# Minibinder design against the Lck SH2 domain

The target was the SH2 domain of human tyrosine-protein kinase Lck.

Target sequence: WFFKNLSRKDAERQLLAPGNTHGSFLIRESESTAGSFSLSVRDFDQNQGEVVKHYKIRNLDNGGFYISPRITFPGLHELVRHYTNASDGLCTRLSRPC

Starting binder: QSEAARKAREIERLFEETVREIERRGGDERLLRALLEIAGDDDESEFLRKIRELRALLRRVRQ

The two are predicted to dock like this:
Amino acid sequence: WFFKNLSRKDAERQLLAPGNTHGSFLIRESESTAGSFSLSVRDFDQNQGEVVKHYKIRNLDNGGFYISPRITFPGLHELVRHYTNASDGLCTRLSRPC
Amino acid sequence: QSEAARKAREIERLFEETVREIERRGGDERLLRALLEIAGDDDESEFLRKIRELRALLRRVRQ
Repeated sequence: WFFKNLSRKDAERQLLAPGNTHGSFLIRESESTAGSFSLSVRDFDQNQGEVVKHYKIRNLDNGGFYISPRITFPGLHELVRHYTNASDGLCTRLSRPC
Repeated sequence: QSEAARKAREIERLFEETVREIERRGGDERLLRALLEIAGDDDESEFLRKIRELRALLRRVRQ
């Protein structure tokens, strides 16, 4: 699920391609913040249809990660596991890596 | 640059303050979802515009 050099627009194209579904996701480097990551997730909206939502993964000084400061993770695998089990503020649960 | 660093700190402060405000209001999942989607915008100008709109909505509801 990790796409080091994938742009936001390329992530949208890949997630919207055949073979992906609601909850398909990837992690990529952030375009706006060097050293940060972004989570891109495919979802369905009754008004907009198939959509891709993007979330910034923020860094802790100790090397951990979070999307919401309510819960932090020691690594990206732990972050993915958490959001696979609960949407917890995201548009949907993560289901399948892109 | 120093200006970019100040803007980044202000953006982070606005995000954290807004999370705390949502939690004070009972942690509404719809508000948190909206905030996290806004925070995922790579364009700082769009982030600032959208977060200001969300914060204005929160102030109106408090009335």

All structures and outcomes here were computed, and none was confirmed by experiment.

## The helices and the target's Arg70 loop

The first design combined Leu32Tyr and Arg33Trp in helix 2 with Asp41Val in the following loop, and was predicted to be severely damaging. Leu32 had rested against target Arg70, and Arg33 against target Gly89 and Leu90. Larger rings may not have fitted, but the binder could not be placed reliably enough to tell.

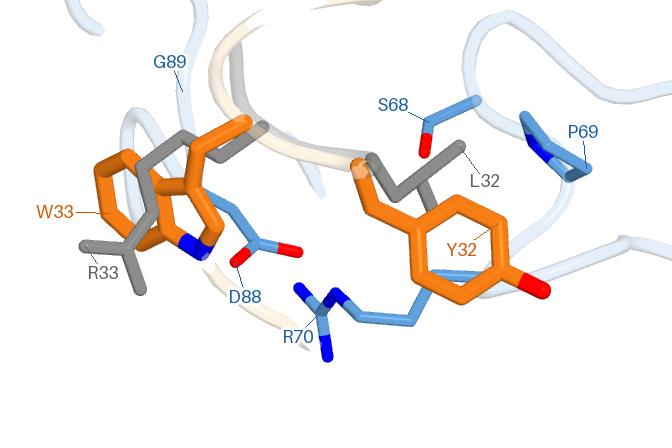
Arg33Trp and Leu32Tyr near target Arg70 and Gly89, with the old binder overlaid on the new pose (old side chains gray, new ones orange, target residues blue). Dashes in these pictures mark polar contacts in a single prediction; the description keeps to bonds found in a majority of the models.

Glu23Tyr, in helix 1, was predicted to be tolerated without benefit. Tyrosine kept the contact with target Arg70 and added hydrogen bonds to it and target Ser68, yet the starting binder remained the best design so far.

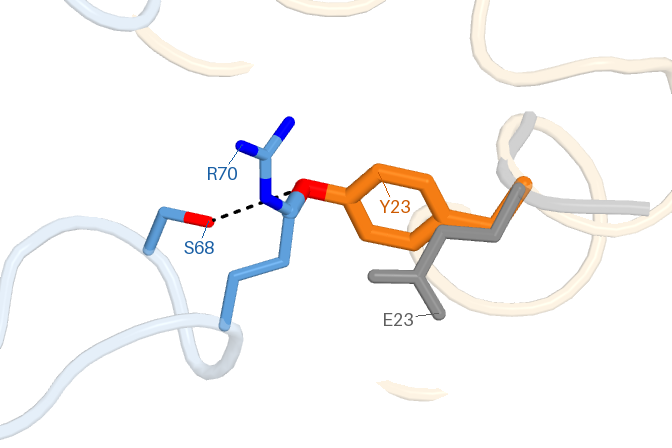
Glu23Tyr beside target Ser68 and Arg70.

## Helix 2, the acidic loop and their neighbours

Arg33Gln, Leu36Tyr and Asp42Tyr together were expected to reduce affinity sharply. Leu36 had nestled among target Tyr55, Ile67, Ser68 and Gly89, while Asp42, in the binder's acidic loop, had formed a salt bridge with target Arg28. Crowding or lost charge pairing could have been responsible, although the new pose was uncertain.

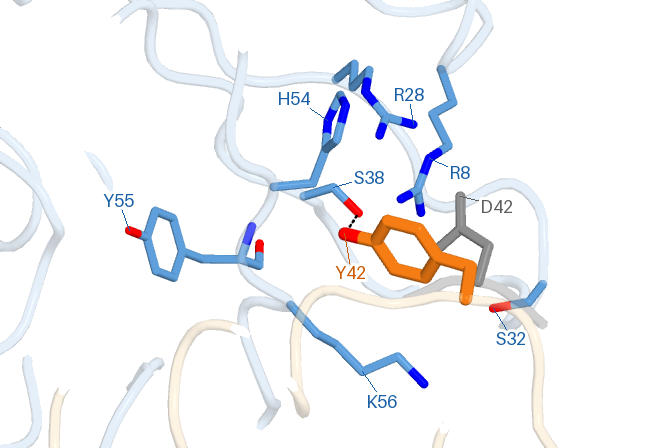
Asp42Tyr with target Arg8, Arg28 and Lys56.

Pairing Glu37Leu with Ala39Met in helix 2 was predicted to be damaging. Glu37 had lain against target Tyr55 and formed a salt bridge with target Lys53, which leucine cannot do. With no dependable pose, the cause remained open.

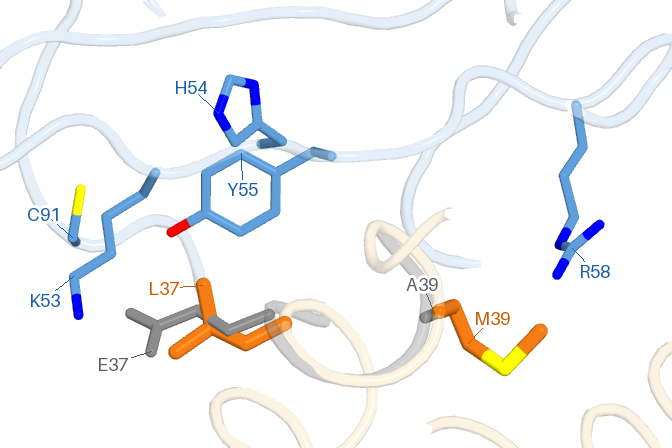
Glu37Leu and Ala39Met near target Lys53, Tyr55 and Arg58.

Reduced affinity was also expected from Phe15Gln with Asp42Asn. These mutations removed a helix 1 ring lying against target Arg58 and Pro69, along with the charge facing target Arg28. Either loss could have mattered, and the binder's placement was again unclear.

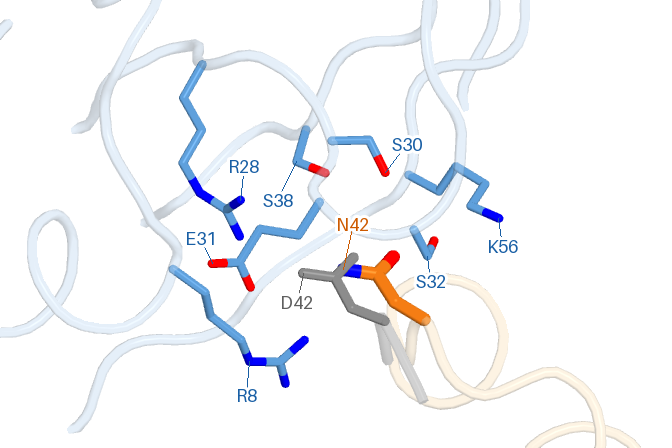
Asp42Asn among target Arg8, Arg28 and Ser30.

Ala8Lys, Val19Phe and Glu37Leu were jointly predicted to be advantageous, giving a new best design so far. In helix 1, Lys8 only grazed target Thr33, while Phe19 reached target Arg70 as well as the Pro69 that valine had touched. Leu37 stayed against target Lys53 and Tyr55 without the salt bridge. Broader nonpolar contact plausibly helped, though no single mutation could be credited.

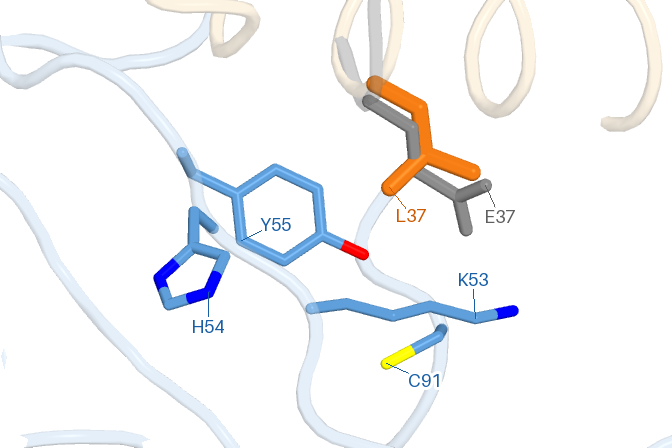
Glu37Leu beside target Lys53 and Tyr55.

Adding Thr18Ile, Ala39Met and Gly40Asp was expected to leave affinity about the same, and they were not kept. Ile18 made no lasting contact, but Met39 lay along target His54, Tyr55 and Lys56. Asp40 traded a backbone hydrogen bond with target Arg8 for bonds to target Ser32 and Thr33 and a salt bridge with Lys56. Losing the bridge from binder Glu29 to target Arg70 may have offset these gains.

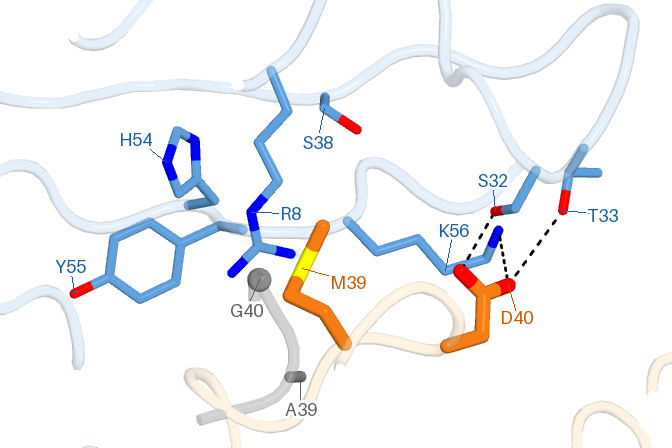
Gly40Asp and Ala39Met near target Ser32, Thr33 and Lys56, with the old binder overlaid on the new pose.

## The helix faces near target Tyr66 and Tyr55

Glu16Tyr was expected to enhance affinity slightly and was carried forward. Glutamate had found no steady partner from this helix 1 position, whereas tyrosine hydrogen-bonded to target Tyr66 and leaned on Pro69. A ring tipped with a hydroxyl seemed to suit that partly nonpolar patch. Binder Glu12 also gained salt bridges with target Lys56 and Arg58.

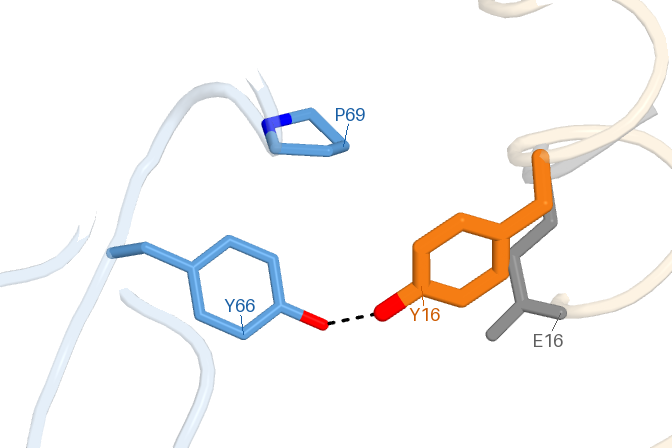
Glu16Tyr with target Tyr66 and Pro69.

A design with Glu10Ile, Ile11Leu and Ala39Met was predicted to be damaging. Positions 10 and 11 stayed off the interface, and Met39, like alanine, only brushed target Lys56 and Arg58. The cost may have been indirect, since binder Phe15 lost contact with target Arg58 and Tyr16 lost its bond to target Tyr66.

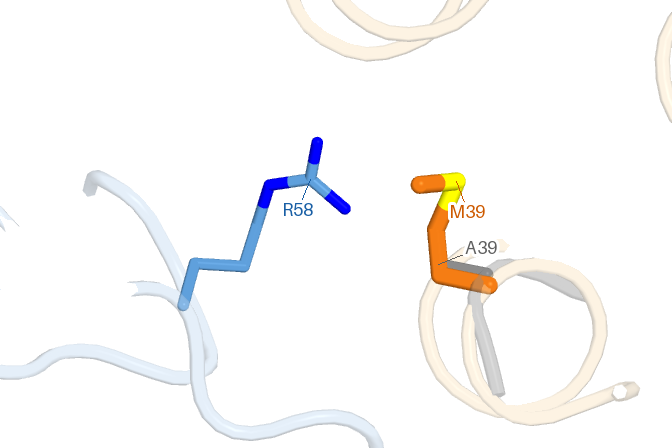
Ala39Met near target Arg58.

Leu32Gln, Leu37Gln and Ala39Glu, all in helix 2, were expected to reduce affinity greatly. Gln37 hydrogen-bonded to target Tyr55, and Glu39 paired with target Arg8 and Arg28. However, the binder shifted, position 32 let go of target Gly89, and binder Glu12 and Tyr16 lost polar contacts. The new bonds apparently could not repay that disruption.

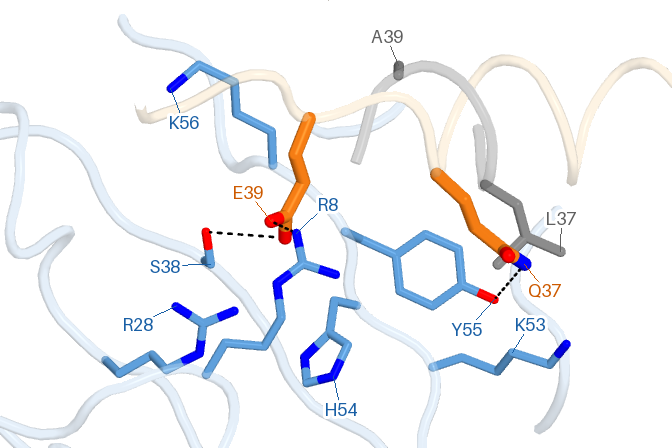
Leu37Gln and Ala39Glu with target Tyr55, Arg8 and Arg28.

## The acidic loop and outlying positions

Asp43Glu was predicted to be tolerated, with no gain, and was not kept. Neither acid held a steady contact with the target from this loop position, although contacts elsewhere rearranged.

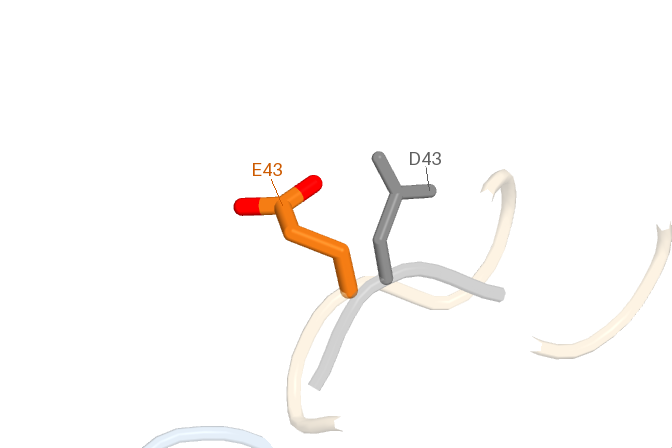
Asp43Glu, with no target residue close enough to draw.

Ala5Glu with Ser45Ala was expected to have little effect on affinity, leaving the best design so far unchanged. These positions, in helices 1 and 3, lacked lasting target contacts before and after.

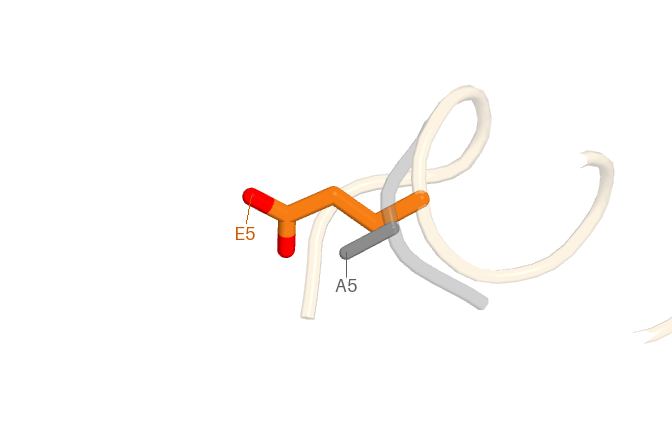
Ala5Glu, with no target residue within drawing range.

Combining Asp43Glu with Leu48Asp was predicted to be advantageous, and both were adopted. Glu43 now lay against target Arg8, and the backbone of binder Gly40 switched its hydrogen bond from target Arg8 to Lys56. Because Asp43Glu alone had been neutral, Leu48Asp appeared necessary for the gain. Asp48, in helix 3, had no steady target contact to explain why.

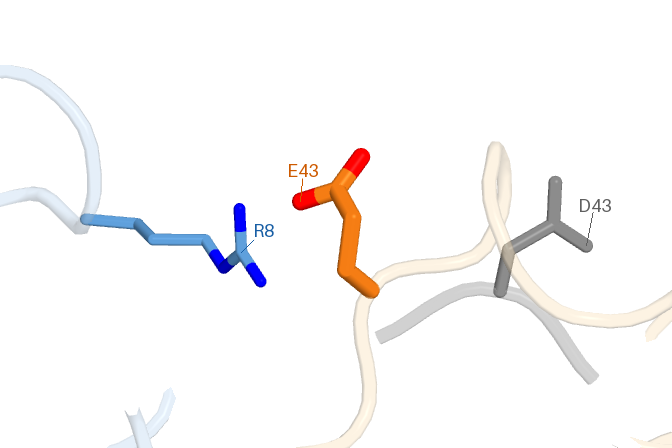
Asp43Glu beside target Arg8.

Gly40Asp with the reversion Glu43Asp was expected to enhance affinity, and this became the best design so far. Asp40 gave up glycine's backbone bond to target Lys56 but formed a salt bridge with target Arg8 and touched His54. Asp43 still met Arg8, and binder Lys8 gained hydrogen bonds to target Ser32. Another acid plausibly suited this basic site, though context seemed to matter: Asp40 had taken different partners in the earlier, neutral design.

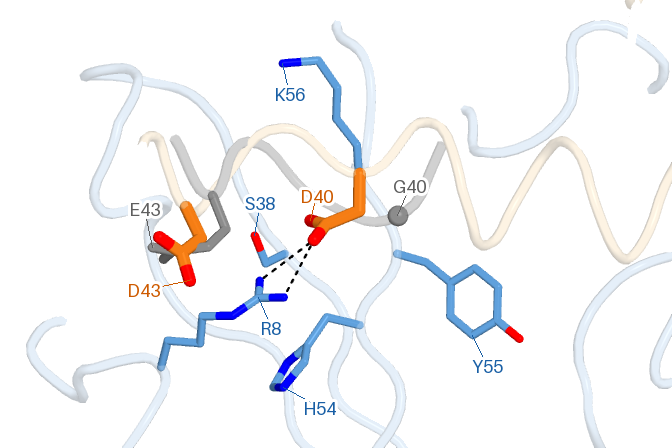
Gly40Asp and Glu43Asp near target Arg8, His54 and Lys56.

## Helix 1 over target Pro69

Tyr16Leu with Phe19Val was predicted to be damaging. Leu16 could not hydrogen-bond to target Tyr66, and Val19 reached target Pro69 but not Arg70. Binder Glu23 and Gly27 also lost hold of Arg70, suggesting that one or both rings had helped seat this region.

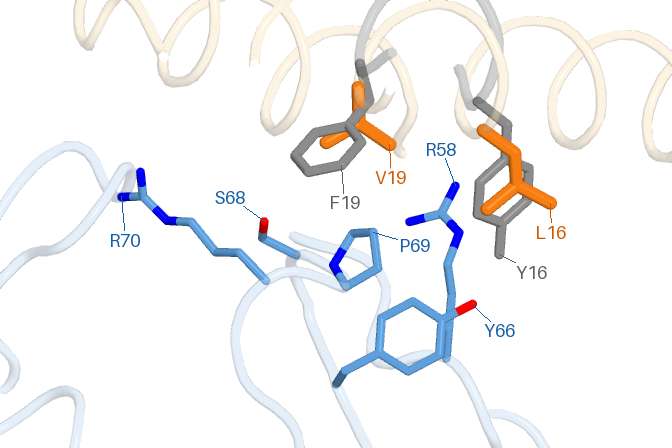
Phe19Val and Tyr16Leu with target Tyr66, Pro69 and Arg70.

Phe19Asp with Leu37Tyr was expected to reduce affinity. Asp19 hydrogen-bonded to target Ser68 and formed a salt bridge with Arg70, but binder Glu23 lost its own bridge to that arginine, so one acid may merely have displaced another. Tyr37 touched target Lys53 but lost leucine's contact with Tyr55.

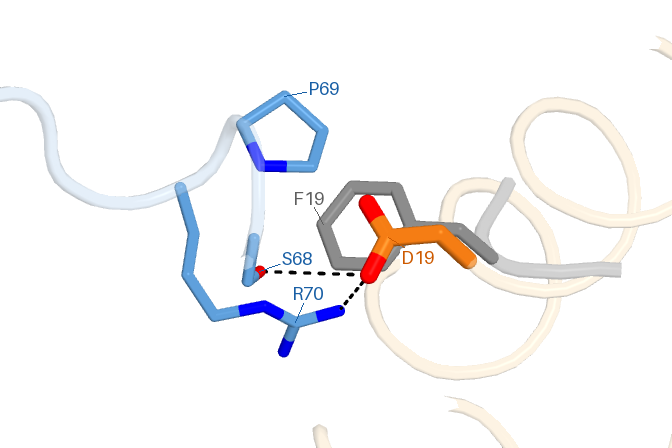
Phe19Asp beside target Ser68, Pro69 and Arg70.

## The pocket at target Arg8 and Arg28

Asp42Leu alone was predicted to be severely damaging. Aspartate had formed salt bridges with target Arg8 and Arg28 and hydrogen bonds to target Ser30 and the backbone of Glu31 and Ser32. Leucine merely rested against Arg8. The carboxylate probably stood in for the phosphate of phosphotyrosine, which SH2 domains normally recognize.

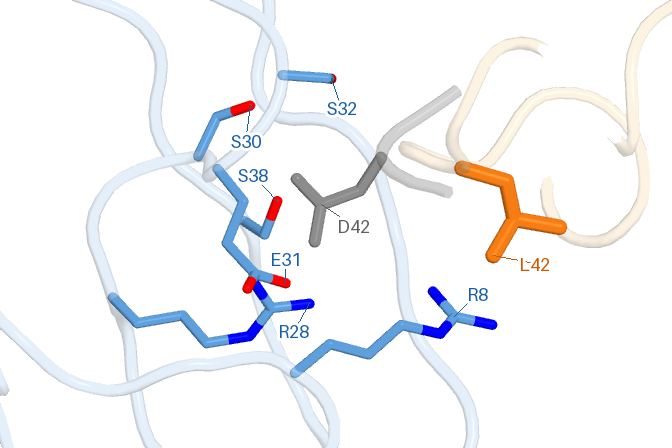
Asp42Leu among target Arg8, Arg28, Ser30, Glu31 and Ser32.

For Leu32Tyr with Asp43Tyr, a large reduction in affinity was expected. Tyr32 kept leucine's contact with target Arg70, and Tyr43 hydrogen-bonded to target Glu31 and the backbone of Arg8. Meanwhile, binder Lys8 lost its bonds to target Ser32, and Glu23 no longer lay against target Arg70. Accommodating the rings may have disturbed helix 1, but neither mutation was tested alone.

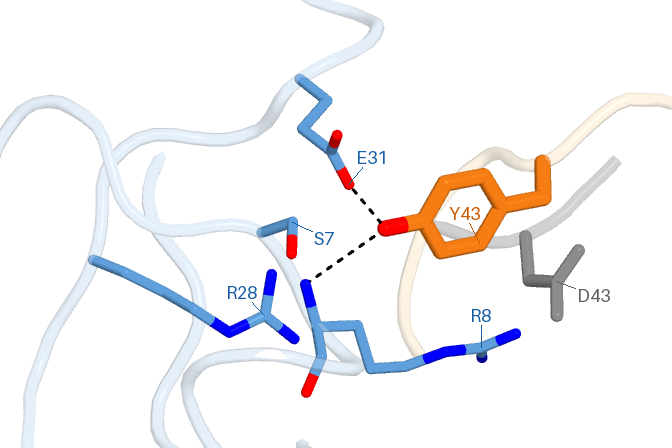
Asp43Tyr near target Arg8, Arg28 and Glu31.

## The whole interface

The best design overall carried Ala8Lys, Glu16Tyr, Val19Phe, Glu37Leu, Gly40Asp and Leu48Asp. Its interface was modelled with confidence, and its predicted affinity was far higher than the starting binder's.

Final binder: QSEAARKKREIERLFYETFREIERRGGDERLLRALLLIADDDDESEFDRKIRELRALLRRVRQ

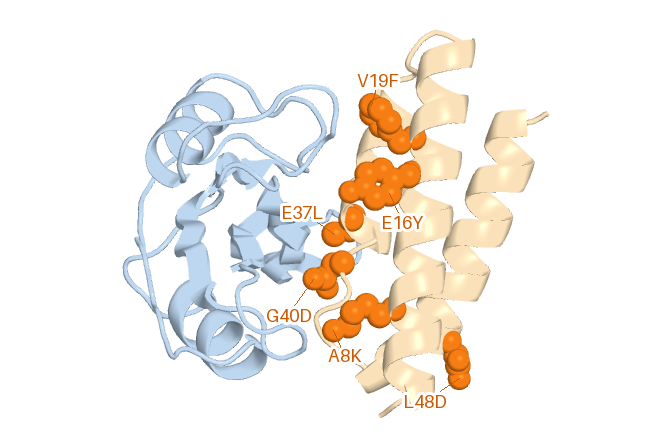
The final complex, with the target pale blue, the binder pale orange and side chains that differ from the start as orange spheres.

The predictions favored an acidic loop at target Arg8 and Arg28. Binder Asp42 had the clearest support, with Asp40 and Asp43 also meeting Arg8, and Lys8 bonding to nearby target Ser32 and Thr33. Aspartate was also favored at binder position 48, apparently indirectly.

Along the helices, they favored aromatic side chains at binder positions 15, 16 and 19, around target Arg58, Tyr66, Pro69 and Arg70. Leucines at binder positions 32, 36 and 37 covered the target from Arg70 to Tyr55 and Lys53, while glutamates at 23 and 29 paired with Arg70. Most of these preferences rested on combined mutations or modelled contacts alone.

The predictions argued against removing the charge at position 42, shrinking the helix 1 rings, or replacing the helix 2 leucines with tyrosine or glutamine. New hydrogen bonds and salt bridges often brought no predicted benefit when established contacts were lost elsewhere.